Variants of a nanobody against MsrB

The target is peptide methionine sulfoxide reductase MsrB from Photorhabdus laumondii subsp. laumondii.

Target sequence: MAKHPEVSLYKELTDIQRHVTQNAGTEPPFSGKLLHNKKSGVYHCLCCEQPLFMSGTKFDSGCGWPSFYQPATHDAVQYLDDDSHNMHRIEVRCGHCNAHLGHVFPDGPQPTGERFCINSAALSFTDENTGEKTVG

Starting nanobody, numbered sequentially rather than by an antibody scheme: QWQLVESGGGLVQAGGSLRLSCTASGFTVGDQLNGWYRQTAGNEREWVAFIWGDGLTVYADSVKGRFTISRDNAKNTVYLQMNSLKPEDTAVYYCATVDKFVDRVASWGQGTPVTVSS

Computed backbone of the complex, before any changes:
Amino acid sequence: MAKHPEVSLYKELTDIQRHVTQNAGTEPPFSGKLLHNKKSGVYHCLCCEQPLFMSGTKFDSGCGWPSFYQPATHDAVQYLDDDSHNMHRIEVRCGHCNAHLGHVFPDGPQPTGERFCINSAALSFTDENTGEKTVG
Amino acid sequence: QWQLVESGGGLVQAGGSLRLSCTASGFTVGDQLNGWYRQTAGNEREWVAFIWGDGLTVYADSVKGRFTISRDNAKNTVYLQMNSLKPEDTAVYYCATVDKFVDRVASWGQGTPVTVSS
């Protein structure tokens, strides 16, 4: 089962980080360390440090998870269809290491109309002004 | 319309126990993700315990070993067993349900107050 081929992983994942990234789980809403983060910088994949989202695309969705309206680059993430229960969802995974991140929905703000609903536990953040790293 | 009703709150002495119940209508708790939260005056609502569809549970550090979340699908009810209560557990407790198909908190209860006296 090569869900996460050839990536440098943090050896000591917490139970919630493992549940989210390795088992496609969803962290409790309003629990994430990065949910209310307003600092300027880059959100990276917790598992492989791939840049995933820029702070400038983060918005307050009210949903209880970090929300972004577009990824940092076209290839930062990859998409898988999820048609369970006759509901169409699109899973979002890290484009490099395939770690589960969350889902994308068509109810987001301009310019894209998209809401990338991403688990804080799947991310780390690097502050562009201080270089400080925060694990989600 | 998805609704949650909490019950079981009240006044209890420190060291005591209390069991909160959250009964759902309009959906089946076993099909969704559920959790308990609490809020003190002047503070943000904080996560306490969460249960996934597969039965995995997770707890905030402040309550680990003292609180247990569980689910009874036949009664469509989620529980929070609170043991070894402390005065800092005093709060209004809310249950919440995540609609996993749209990744939104779909419903909050109205809250049930818990007061732990010294």

All structures and binding outcomes here are computational estimates, and none has been measured.

The first mutant changes binder valine 98 to threonine and arginine 104 to asparagine, both in CDR3. Val98 rests on target Pro29 and Trp65, while Arg104 touches target Cys63 and forms a salt bridge with Asp107. In silico it underperforms the parent, meaning the best design so far. No reliable pose emerges, so contacts cannot explain the loss.

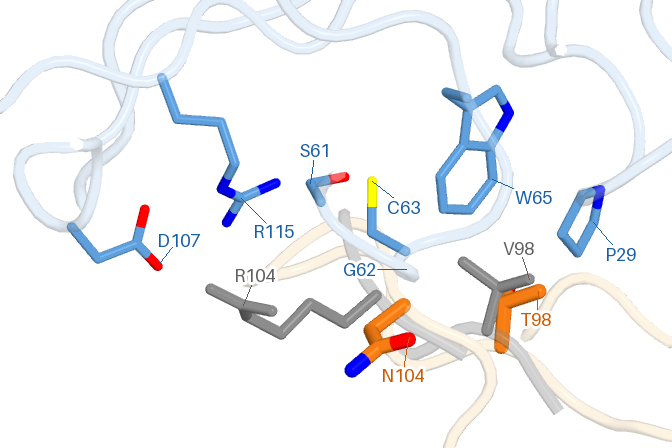
Valine 98 to threonine and arginine 104 to asparagine near target Pro29, Trp65 and Asp107, with old side chains gray, new ones orange and target residues blue. Dashes in these pictures mark polar contacts in a single prediction; the text counts only contacts that most of the models share.

In CDR3, valine 102, whose backbone hydrogen-bonds to target Arg115, goes to alanine. This mutant underperforms and cannot be placed confidently. Alanine could make the same backbone bond, so valine may help by shaping the loop.

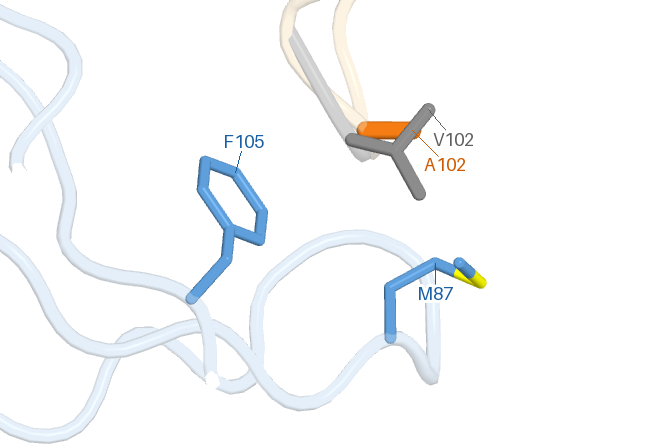
Valine 102 to alanine near target Met87 and Phe105.

Next come tryptophan 52 to phenylalanine in CDR2 and valine 105 to isoleucine in CDR3. Trp52 contacts target Ile16, His19, Thr26 and Pro28, hydrogen-bonding to His19 and the Thr26 backbone; Val105 touches target Pro29. The mutant roughly matches the parent and is not kept. Phe52 loses Thr26 and the hydrogen bonds, while Ile105 adds target Phe30, so the effects may cancel.

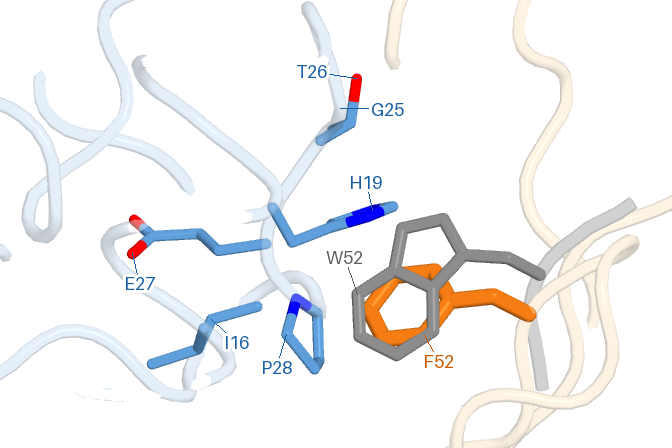
Tryptophan 52 to phenylalanine near target Ile16, His19, Thr26 and Pro28.

Starting from those same contacts, binder tryptophan 52 now goes to tyrosine alone. The mutant outperforms the parent in silico and replaces it. Tyr52 touches only target His19 and Thr26, but retains the bond to the Thr26 backbone. A smaller ring that still donates a hydrogen bond seems to suit this site.

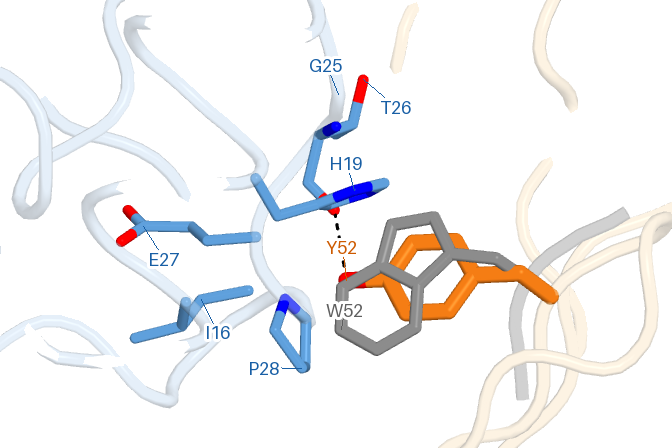
Tryptophan 52 to tyrosine near target His19 and Thr26.

Valine 98 to isoleucine is paired with valine 102 to threonine, altering the CDR3 residues that meet target Pro29 and Trp65, and Arg115, respectively. The pair underperforms by a wide margin, with no dependable pose. Extra bulk at 98 or polarity at 102 could disturb the loop, but the two cannot be separated.

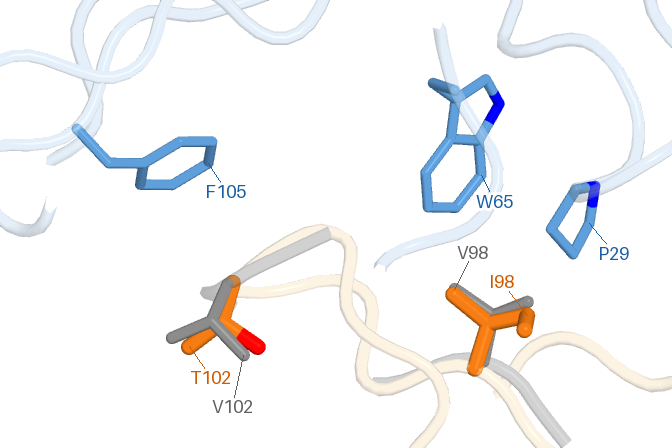
Valine 98 to isoleucine and valine 102 to threonine near target Pro29, Trp65 and Phe105.

Another mutant takes glycine 53 to aspartate in CDR2 and phenylalanine 101 to alanine in CDR3. Gly53 has no consistent partner, and Phe101 lies against target Met87. It outperforms the parent, and both mutations carry forward. Asp53 grazes target His85, Ala101 still reaches Met87, and binder Asp103 and Arg104 gain contacts with target Arg115. Removing the ring may let CDR3 settle, though the aspartate could also be responsible.

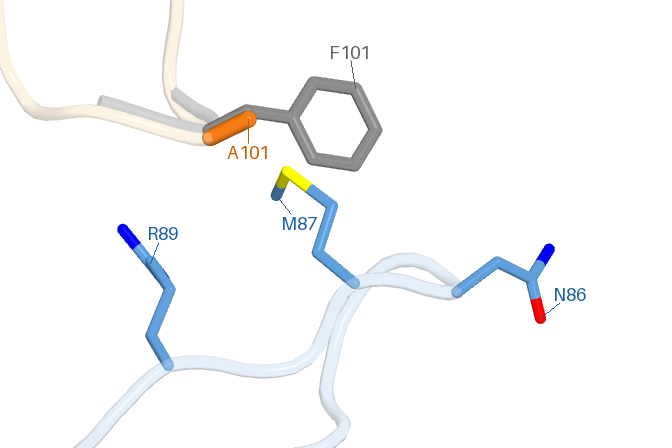
Phenylalanine 101 to alanine near target Asn86, Met87 and Arg89.

Valine 58 to leucine, in CDR2, comes with alanine 101 to arginine. Val58 only brushes target Pro28 here, and Ala101 touches target Met87. The computed result is about even, so the parent stays. Leu58 sits more fully on Pro28 and Arg101 keeps Met87, with no evident net benefit from the longer side chains.

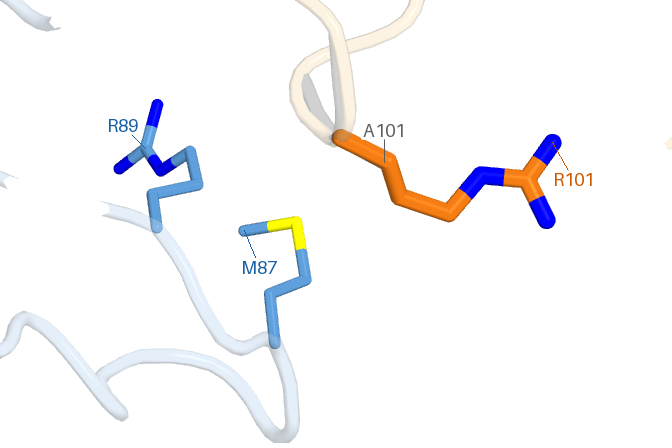
Alanine 101 to arginine near target Met87 and Arg89.

Now consider leucine 33 to tryptophan in CDR1 with aspartate 103 to leucine in CDR3. Leu33 has no stable contact in this parent. Asp103 lies among target Trp65, Phe105 and Cys117, with a salt bridge to Arg89 and a hydrogen bond to target His103. This mutant outperforms in silico and becomes the parent. Trp33 reaches target Thr26. Leu103 gives up those polar bonds but fits against target Trp65, His103, Phe105 and Cys117, keeping its backbone bond to Arg115. This largely aromatic pocket may prefer a hydrocarbon to a charge that must shed water, although neither mutation is tested alone.

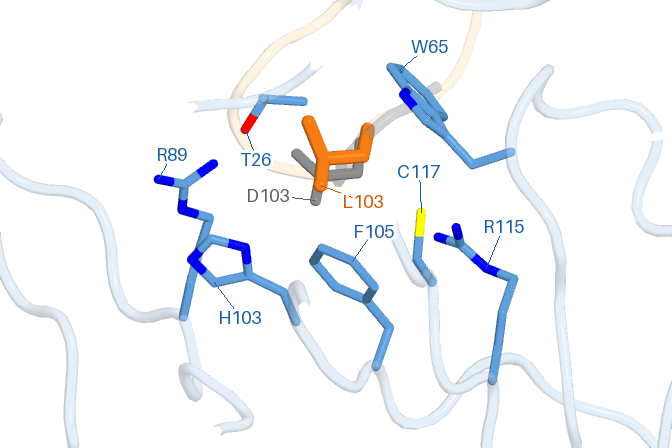
Aspartate 103 to leucine among target Trp65, Arg89, His103, Phe105 and Cys117.

Binder alanine 101, resting on target Met87, goes to tyrosine. The mutant underperforms, even though Tyr101 adds contact with target His85 and a backbone bond to Arg89. The contacts do not explain this; perhaps the loop accommodates a large ring poorly.

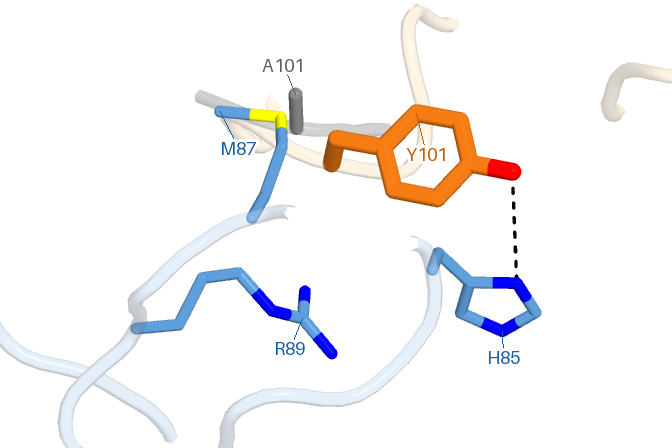
Alanine 101 to tyrosine near target His85, Met87 and Arg89.

Phenylalanine 50 to valine alters a CDR2 residue that covers target Pro28 and Pro29. It underperforms the parent. Val50 reaches only Pro28, and binder Val105 also loses Pro29, although Trp33 gains target Trp65. Aromatic faces stack well on proline rings, and valine is probably too short to span both.

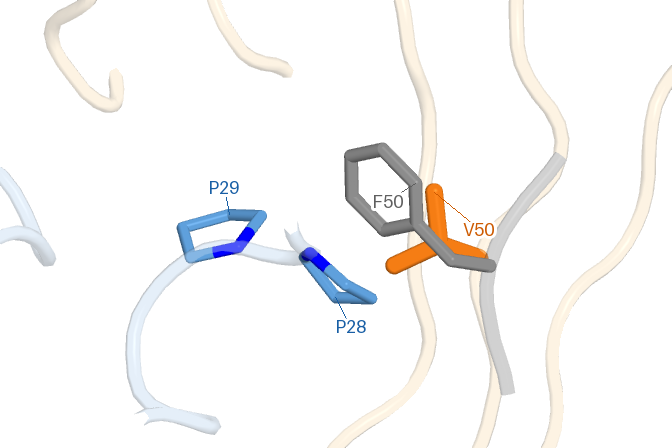
Phenylalanine 50 to valine near target Pro28 and Pro29.

Alanine 101 to glutamate is combined with arginine 104 to serine. Binder Ala101 touches target Met87, while Arg104 contacts target Cys63 and Arg115 and pairs with Asp107. In silico, the combination underperforms. Glu101 keeps Met87, but binder Lys100 loses it, and Ser104 merely skims target Cys63 and Trp65. Thinner packing along CDR3 is a plausible cause.

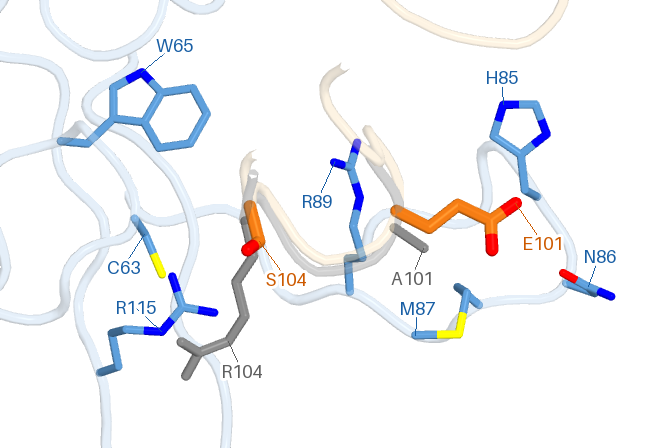
Alanine 101 to glutamate and arginine 104 to serine near target Cys63, Trp65, Met87 and Arg115.

Binder arginine 104, paired with target Asp107 but close to the like-charged Arg115, goes to isoleucine alone. The mutant performs on a par with the parent, which is retained. Ile104 touches only target Cys63. The salt bridge thus appears dispensable, perhaps because repulsion from Arg115 offsets it.

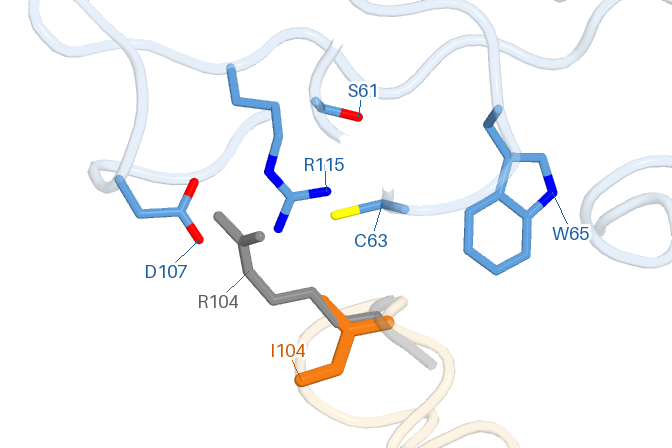
Arginine 104 to isoleucine near target Cys63, Asp107 and Arg115.

Tryptophan 33 to alanine and alanine 101 to phenylalanine change the binder's contacts with target Thr26 and Met87, respectively. Together they underperform heavily. Ala33 loses steady contact, and Phe101 reaches nothing beyond Met87. Both the missing tryptophan and the ring at 101 may contribute.

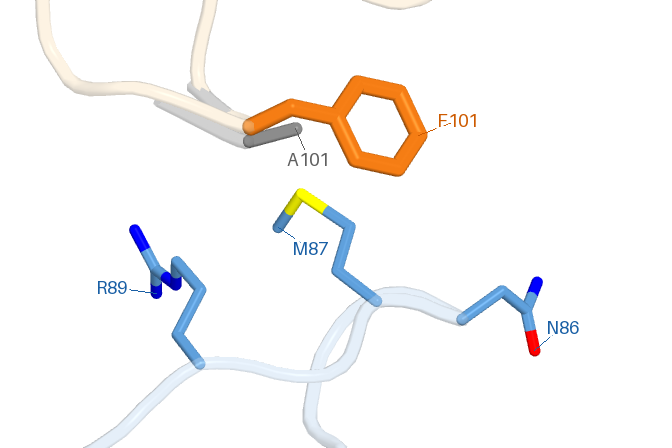
Alanine 101 to phenylalanine near target Asn86, Met87 and Arg89.

In CDR3, lysine 100 goes to isoleucine. Lys100 leans on target Met87, and its backbone bonds to target Arg89. The mutant outperforms in silico and is the new parent. Ile100 keeps both interactions and adds target His85, while binder Val105 gains a backbone-to-backbone bond with target Cys63. A branched hydrophobic group probably fits this patch better, and it removes a positive charge near Arg89.

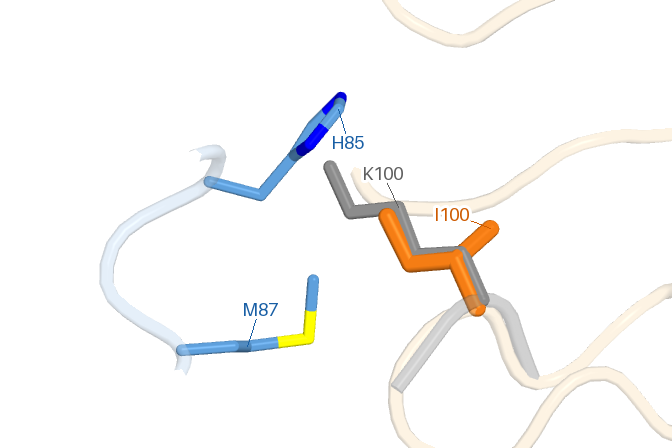
Lysine 100 to isoleucine near target His85 and Met87.

Tyrosine 52 to arginine is tried with leucine 103 to isoleucine. Binder Tyr52 bonds to the target Thr26 backbone, and Leu103 fills the aromatic pocket. This mutant greatly underperforms. Arg52 makes only glancing contact with target His19, Gly25 and Thr26, while Ile103 keeps leucine's partners. That points toward position 52, though isoleucine's different branching may also matter.

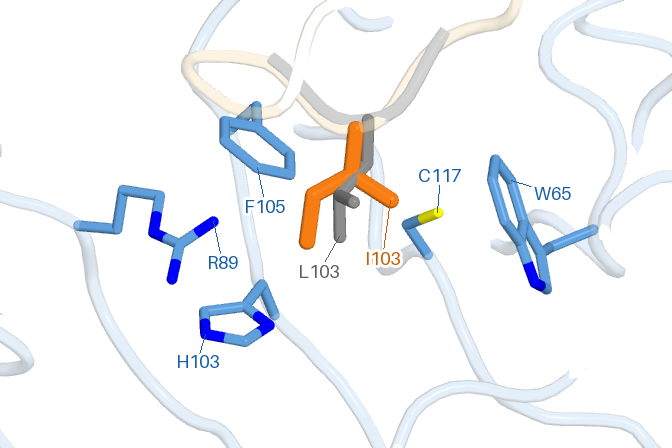
Leucine 103 to isoleucine among target Trp65, His103, Phe105 and Cys117.

Tyrosine 52 to asparagine accompanies arginine 104 to tryptophan. In the parent, Tyr52 holds target Thr26, and Arg104 meets target Cys63, Asp107, Arg115 and the Ser61 backbone. The mutant underperforms by a large margin. Asn52 has no lasting contact, Trp104 retains only Cys63 and Arg115, and binder Val105 loses its backbone bond. Asparagine may be too short to replace tyrosine, and tryptophan may displace CDR3.

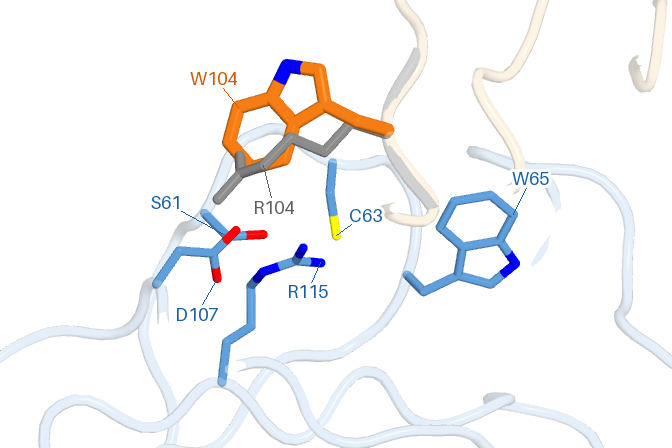
Arginine 104 to tryptophan near target Ser61, Cys63, Asp107 and Arg115.

Binder isoleucine 100, lying against target His85 and Met87, goes to threonine. It underperforms in silico. Thr100 keeps the backbone bond to target Arg89 but loses the packing, suggesting that hydrophobic reach matters more than branching alone.

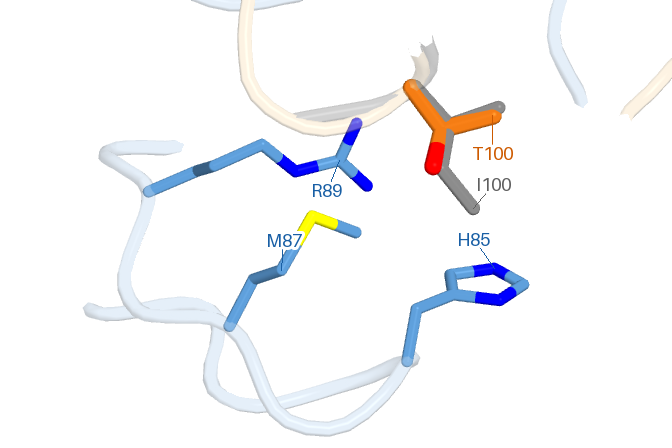
Isoleucine 100 to threonine near target His85, Met87 and Arg89.

The best design is the one that introduces Ile100, and it also carries Trp33, Tyr52, Asp53, Ala101 and Leu103. It far outperforms the start in silico, with a confidently predicted interface.

Final sequence: QWQLVESGGGLVQAGGSLRLSCTASGFTVGDQWNGWYRQTAGNEREWVAFIYDDGLTVYADSVKGRFTISRDNAKNTVYLQMNSLKPEDTAVYYCATVDIAVLRVASWGQGTPVTVSS

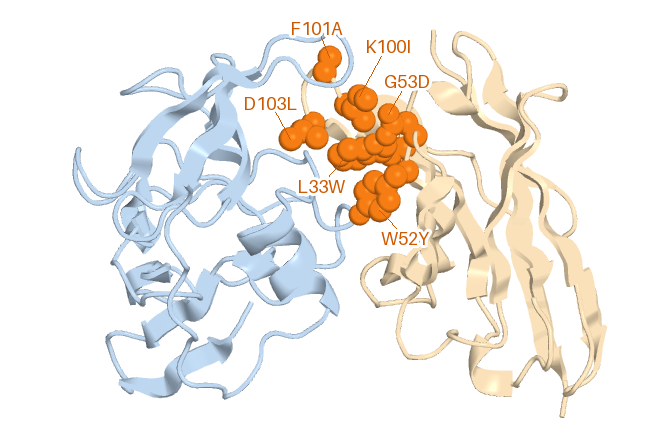
The final complex, with the target pale blue, the binder pale orange and side chains that differ from the start as orange spheres.

Against this target, the predictions favor a largely hydrophobic CDR3: leucine at 103 in the pocket of target Trp65, His103, Phe105 and Cys117, isoleucine at 100 against target His85 and Met87, and valines at 98 and 102. The loop's backbone bonds to target Cys63, Arg89 and Arg115. Alanine suffices at binder position 101, and 104 accepts arginine or isoleucine.

Along target Thr26 to Phe30, they favor aromatic binder residues: Trp33 on Thr26, Tyr52 bonding to its backbone and Phe50 across the prolines, alongside framework Tyr37, Trp47 and Trp108, which are never varied. Binder Asp53 adds a hydrogen bond to target His85.

Single mutants argue against valine at binder position 50, threonine at 100, tyrosine at 101 and alanine at 102. With less certainty, paired mutations argue against removing the rings at 33 or 52 and against changing Val98.